Engineer: The target is a ferrous iron transporter FeoA-like domain-containing protein from a marine sediment metagenome: MTIDQLQSGQQGIITKVNCSDDWIQRLMVLGLVEGARVEYVGAAIGGDPIEIKLFGAPMSIQRKHAGKFFVNEIQN

The starting antibody Fv, with heavy (HC) and light (LC) chains each numbered sequentially, is: VH: QVQLQESGAEVMKPGASVKISCKATGYSLTNDYIEWMKQRPGGGLEYIGEIDTFDGFTYYNEKFKGKATFTADTSSNTAYMQLSSLTSEDSAVYYCARLGKEGTYWGQGTTLTVSS VL: DIELTQSPATLSVTPGDSVSLSCRASQSISDYLHWYQQKSHEPPRLLIKYTSTSMSGIPSRFSGSGSGTDFTLSINSVETEDFGMYFCGQDFKEPDTFGGGTKLEIK

Co-folded model of the target and the binder:
């Protein structure tokens, strides 16, 4: 599953990044890399952009970019 | 109310440069994505690229690299697109659009006419 | 670049007819297909995002379907205000691209 497929309050650990362009590489530089823990916070009306937490810091990300980050959901 | 207001129509000579503005009202232009599109007579839309207004990171369609330059000034709540080395092929309507938490909005369009 | 092919180029109908507009992608774009309406001298208006998600305020007679490479915009019982141009657009892979459009006109 990908980051944009998470629901509010769900967390995941990034397992794969489909690096296809400079936009994705920028997000990886910001910390969206394999092994990183993310929390899905919410989405705007229409489902885009989405808000996540990365290392506790809020970040907005477009759904088209979030769909390039594969995650394993953390069960609680 | 949330709105994008573009600068007015421009008539330019070949070889000139033009700077089109896109002013946001009703919200602050921070942590947003502003896209720019071109529409020539006869209808087709072309994606020029986009800018993340948070840090100024830009993406350009390869077709428009060297033609278009994006900037944003969050203090004036305005994004800009500069088009350089104008030719008649640049005559079009140019739109800005925002993608953010509050949905998607389009500017009214800026008509550019490049003629000798 | 991902090419989007819209068909038909022109669709002539009488108000009350139901119609389907086609958009075909040159490669899979998952569900990253959006539909826009553009009336004369106006900017495009986003109708449907991500194949089937209707934007706020869009009449229920508009619906989207499809996946992968084949997408459809359906208008159930066309109204006179629906005449104009319809574009599909994709943002699955940059650069974002648009179809050539379908003109919906009165018969």
């Amino acid at each position: 599953m990908t980051i944009d497929q998470l629901q509010s309050g769900q967390q995941g650990i990034i397992t794969k990044v489909n690096c296809s362009d400079d936009w994705i590489q920028r997000l990886m530089v910001l910390g969206l890399v394999e092994g990183a823990r993310v929390e899905y916070v919410g989405a705007a009306i229409g489902g885009d952009p989405i808000e996540i937490k990365l290392f506790g810091a809020p970040m907005s990300i477009q759904r088209k970019h979030a769909g390039k980050f594969f995650v394993n959901e953390i069960q609680n | 109310q949330v709105q994008l207001q573009e600068s007015g129509a421009e008539v330019m000579k070949p070889g000139a440069s033009v700077k089109i503005s896109c002013k946001a009202t009703g919200y602050s232009l921070t942590n947003d994505y502003i896209e720019w599109m071109k529409q020539r007579p006869g209808g087709g839309l072309e994606y020029i690229g986009e800018i993340d207004t948070f840090d100024g990171f830009t993406y350009y369609n390869e077709k428009f690299k060297g033609k278009a330059t994006f900037t944003a000034d969050t203090s004036s709540n305005t994004a800009y697109m500069q088009l350089s080395s104008l030719t008649s092929e640049d005559s079009a309507v140019y739109y800005c659009a925002r993608l953010g938490k509050e949905g998607t909005y389009w500017g009214q369009g800026t008509t550019l006419t490049v003629s000798s | 670049d991902i090419e989007l092919t819209q068909s038909p180029a022109t669709l002539s109908v009488t108000p009350g007819d139901s119609v389907s507009l086609s958009c075909r992608a040159s490669q899979s774009i998952s569900d990253y297909l959006h539909w826009y309406q553009q009336k004369s001298h106006e900017p495009p208006r986003l109708l449907i995002k991500y194949t089937s998600t209707s934007m706020s305020g869009i009449p229920s007679r508009f619906s989207g379907s499809g996946s992968g490479t084949d997408f459809t915009l359906s208008i159930n019982s066309v109204e006179t205000e629906d005449f104009g141009m319809y574009f599909c657009g994709q943002d699955f892979k940059e650069p974002d691209t648009f179809g050539g459009g379908t003109k919906l006109e009165i018969k």

Analyst: All structures and effects here come from a prediction model, not from measurement, and real binding may differ.

Engineer: What does HC Y33V do in CDR-H1?

Analyst: The calculation disfavors it. Tyrosine lies against target W23 and Q62 and hydrogen-bonds to the S60 backbone. Valine offers neither that reach nor a hydroxyl, which may explain why no reliable pose emerges.

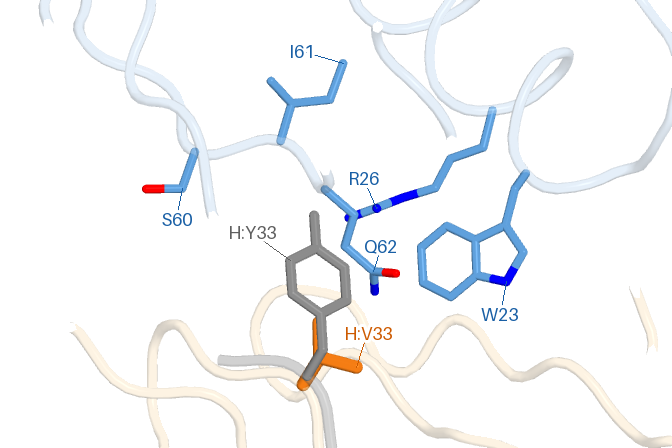
HC Y33V near target W23, S60 and Q62, with the old side chain gray, the new orange and the target blue. Each close-up shows one of several predicted models, with close polar atoms joined by dashes; only those that persist from model to model count as bonds in the text.

Engineer: And HC N31M, in the same loop?

Analyst: The predicted effect is strongly positive, and this design becomes the parent. Asparagine only grazes target S60, whereas the longer, flexible methionine rests against both E51 and S60. It may help seat the loops, since HC Y27, Y33 and K101 gain packing on target I45, S60 and G47, respectively.

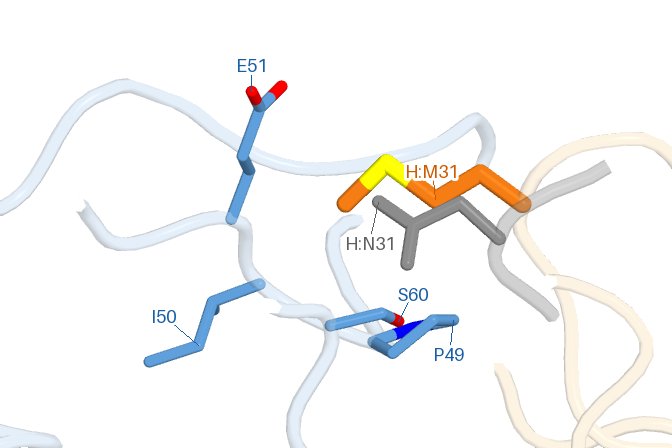
HC N31M near target E51 and S60, with the earlier binder overlaid on the new pose.

Engineer: What about HC F57W in CDR-H2, HC R98Q in CDR-H3 and LC E94D in CDR-L3?

Analyst: Together they are strongly disfavored. Tryptophan adds contact with target D22, but glutamine keeps only one of arginine's backbone partners, holding D48 and losing I45. The shorter aspartate gives up hydrogen bonds along target D21 to W23 while staying near D21's negative charge. Either loss could matter.

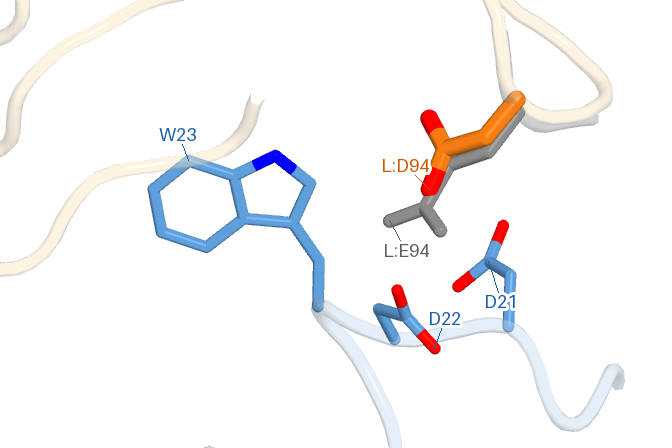
LC E94D near target D21, D22 and W23.

Engineer: Suppose we combine HC D32S, HC R98E and, in CDR-L3, LC K93Y?

Analyst: The effect is sharply negative, with no dependable pose. HC D32 and LC K93 have only marginal contacts in the parent. Reversing the charge at HC 98, beside acidic target D48, is a plausible cause, though it is not isolated.

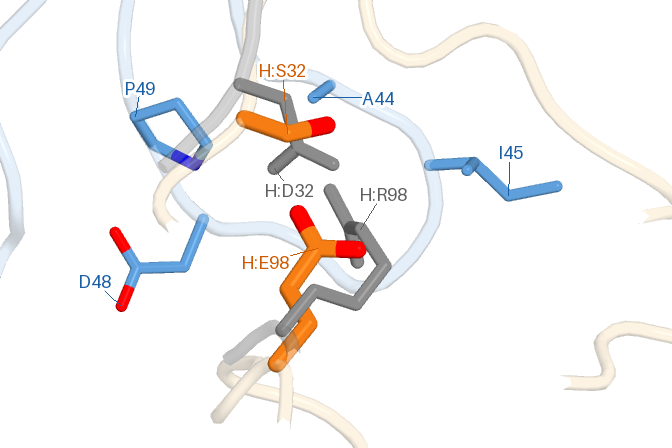
HC R98E and D32S near target I45, D48 and P49.

Engineer: How does HC Y33G fare with LC Y32N in CDR-L1?

Analyst: The calculation strongly disfavors the pair and cannot place the binder with confidence. The HC tyrosine covers target W23, P49 and S60 to Q62, while the LC tyrosine lies along K64 and K68. Two broad packing surfaces disappear at once.

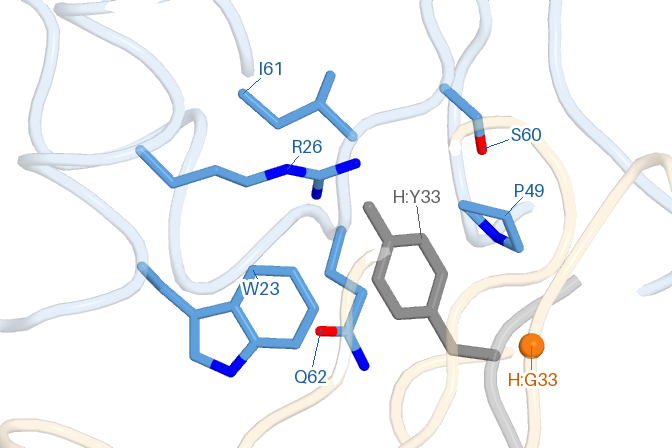
HC Y33G overlaid on the parent's pose, near target W23, P49 and Q62.

Engineer: What about HC D32E alone?

Analyst: Its predicted effect is large and negative. Aspartate just brushes target P49, and glutamate finds no lasting partner. The pose moves, and HC Y27 loses target I45 while HC Y33 loses S60 and I61. The charge is unchanged, so the extra length may disturb the loop.

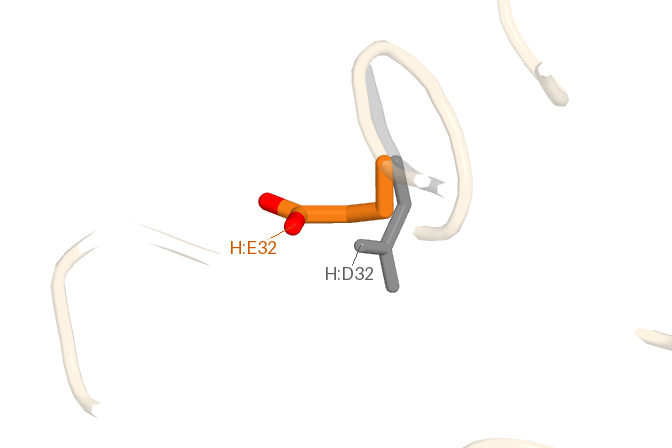
HC D32E with the parent overlaid on the new pose, and no target residue close enough to draw.

Engineer: And HC M31N with LC S30D and F92K, in CDR-L1 and CDR-L3?

Analyst: This design is heavily disfavored. Restoring asparagine removes methionine's packing on target E51 and S60, and neighboring contacts go too. At LC 92, lysine scarcely reaches target K68, where phenylalanine provides packing and a backbone hydrogen bond; like charges may repel. LC 30 makes no stable contact either way.

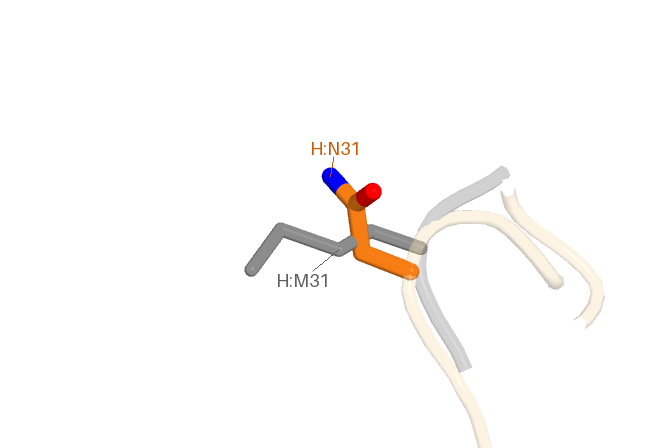
HC M31N with the parent overlaid on the new pose, and no target residue within drawing range.

Engineer: What if HC F54V and F57V, both in CDR-H2, join LC Y32L?

Analyst: The result is strongly negative, without a trustworthy pose. HC F54 only skims target P58, but HC F57 covers W23 and R26, and LC Y32 covers K64 and K68. Aromatic rings suit tryptophan and long basic side chains, and smaller aliphatic groups may substitute poorly.

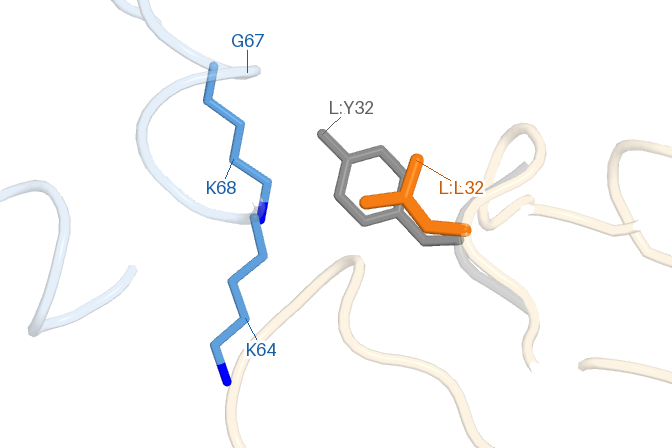
LC Y32L overlaid on the parent's pose, near target K64, G67 and K68.

Engineer: How about HC Y27F in CDR-H1 with LC T51A in CDR-L2?

Analyst: The calculation favors them, making this the parent. The changed residues don't explain why: phenylalanine touches target I45 less than tyrosine does, and LC 51 has no persistent contact. CDR-H1 may settle differently, as HC M31 gains packing on target M59 and a backbone hydrogen bond to S60, and HC D32 meets P49, although some other contacts lapse.

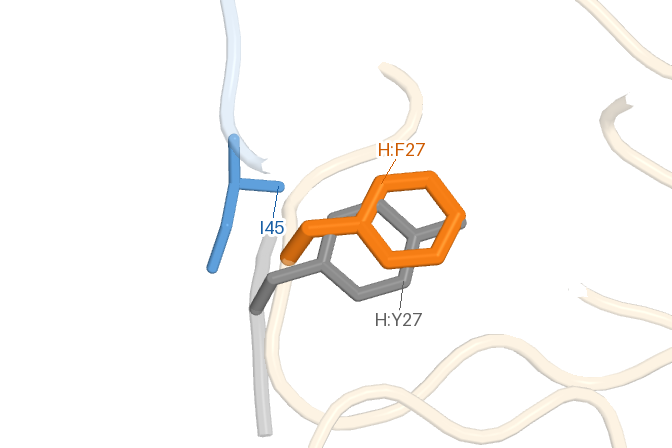
HC Y27F near target I45.

Engineer: What comes of HC F54M with LC S30D and, in CDR-L2, LC M55L?

Analyst: The predicted effect is positive, and all three carry forward into the parent. In the previous parent, HC F54 has no regular partner, while methionine packs against target M59, a good hydrophobic match. Neither LC position engages the target steadily before or after, so the new contact is the likeliest explanation, but it is not tested alone.

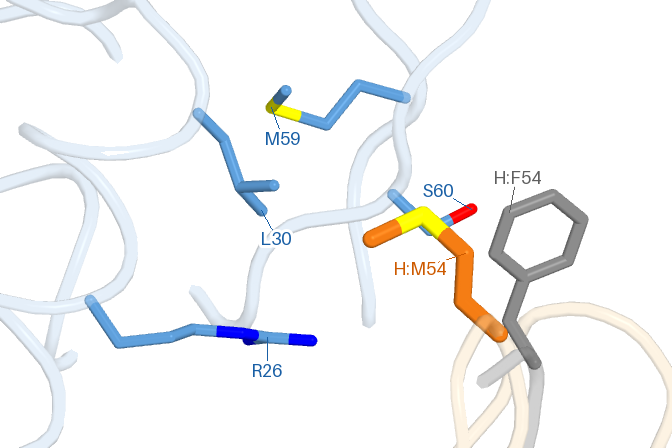
HC F54M near target L30, M59 and S60.

Engineer: And HC R98K by itself?

Analyst: It is disfavored, even though lysine retains the charge and the hydrogen bonds to the target I45 and D48 backbone. CDR-H3 gains contacts, but HC V2 loses target I45, and HC M31 loses its M59 packing and S60 hydrogen bond. Arginine's broad, flat end may hold the surrounding loops in better register.

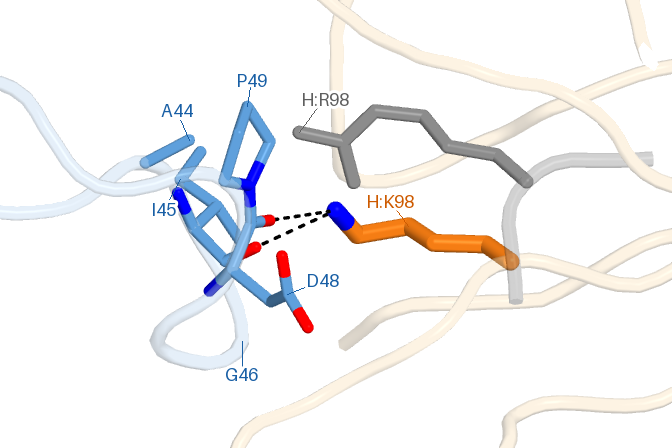
HC R98K near target I45, G46 and D48.

Engineer: What about HC R98N, L99I and G100R, all in CDR-H3?

Analyst: The calculation comes out strongly against them. Asparagine loses arginine's backbone bonds, and isoleucine loses leucine's faint contact with target D48. Glycine hardly touches the target; the arginine replacing it hydrogen-bonds to Q62 but presses against positively charged K64. The salt bridge from HC E35 to that lysine also disappears.

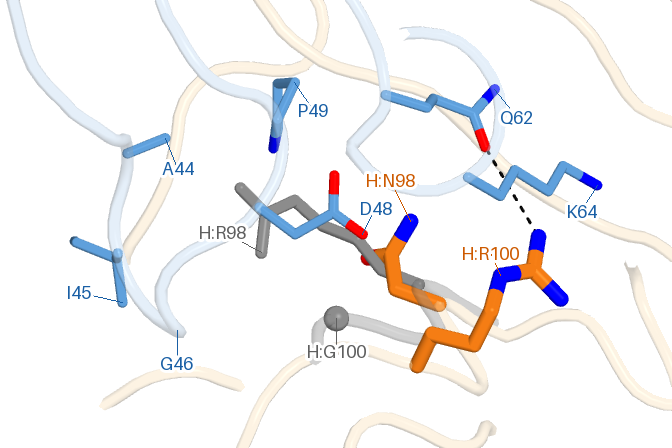
HC G100R and R98N near target D48, Q62 and K64.

Engineer: How does HC Y33N do with HC D55Q in CDR-H2?

Analyst: The effect is markedly negative. Asparagine packs on target W23 and hydrogen-bonds to Q62, but lacks tyrosine's contact with P49. Neutral glutamine forfeits aspartate's salt bridge to target R26 for glancing contacts with L30, M59 and S60. Both losses may contribute.

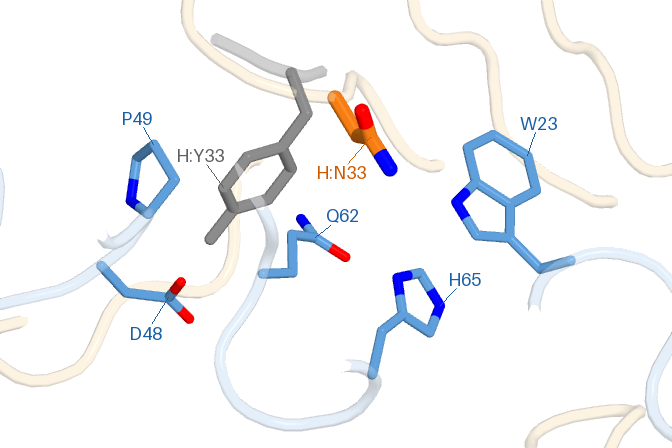
HC Y33N near target W23, P49 and Q62.

Engineer: And HC G103N in CDR-H3, with LC F92K and E94H?

Analyst: That combination is strongly disfavored too. Asparagine loses glycine's main-chain hydrogen bond with target G46, and lysine again largely lets go of K68. Histidine packs on target W23 and removes a negative charge beside D21 and D22, but sacrifices glutamate's hydrogen bonds there.

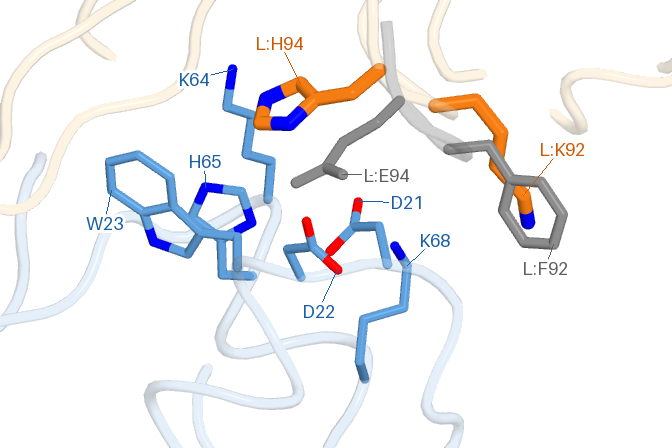
LC E94H and F92K near target D21, D22, W23 and K68.

Engineer: What about HC G100E with K101I, in CDR-H3?

Analyst: The predicted effect is negative. Glutamate packs on target G46, which glycine only brushes. Isoleucine keeps lysine's contact with R63 and adds G47, while the backbone hydrogen bond moves from D48 to G46. Meanwhile HC E102 loses target G46 and G47, so the loop seems to trade contacts unprofitably.

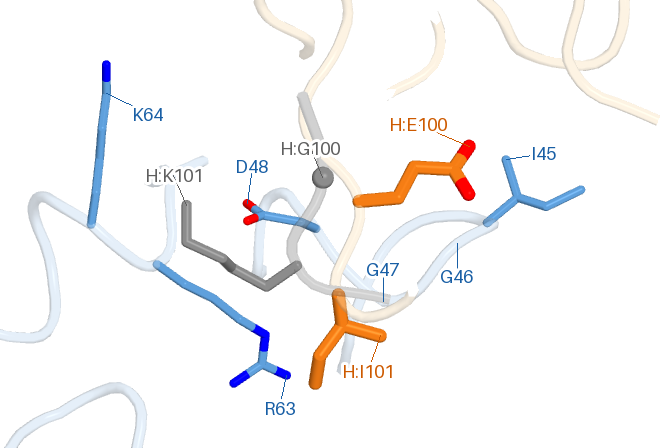
HC K101I and G100E near target G46, G47, D48 and R63.

Engineer: Which design stands best overall?

Analyst: The one carrying HC Y27F, N31M and F54M with LC S30D, T51A and M55L. The calculation strongly favors it over the start and is confident in its interface: VH: QVQLQESGAEVMKPGASVKISCKATGFSLTMDYIEWMKQRPGGGLEYIGEIDTMDGFTYYNEKFKGKATFTADTSSNTAYMQLSSLTSEDSAVYYCARLGKEGTYWGQGTTLTVSS VL: DIELTQSPATLSVTPGDSVSLSCRASQSIDDYLHWYQQKSHEPPRLLIKYASTSLSGIPSRFSGSGSGTDFTLSINSVETEDFGMYFCGQDFKEPDTFGGGTKLEIK

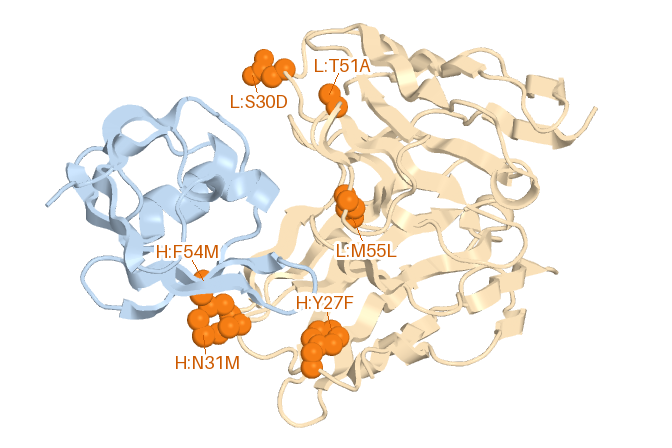
The final complex, with the target pale blue, the binder pale orange and changed side chains as orange spheres.

Engineer: So what does this target want from a binder?

Analyst: The predictions favor flexible hydrophobic side chains against the target's P58 to S60 strand: methionine at HC 31 and, less certainly, HC 54. They favor tyrosine at HC 33 against target P49 and Q62, arginine at HC 98 for the I45 and D48 backbone, and the short aspartate at HC 32. Those preferences, apart from HC 54, have support from single changes.

The rest is inferred from contacts and combined changes. Acids meet the target's basic residues: HC D52 and D55 at R26, and HC E35, HC E50 and LC D96 at K64. Aromatics at HC 57 and 59 cover target W23, and those at LC 32 and 92 cover K68. LC E94 reaches the target's D21 to W23 stretch, while HC G103 pairs with the G46 backbone. The predictions favor keeping these, and avoiding shrunken aromatics, new positive charges beside target K64 or K68, and bulkier replacements for the CDR-H3 glycines.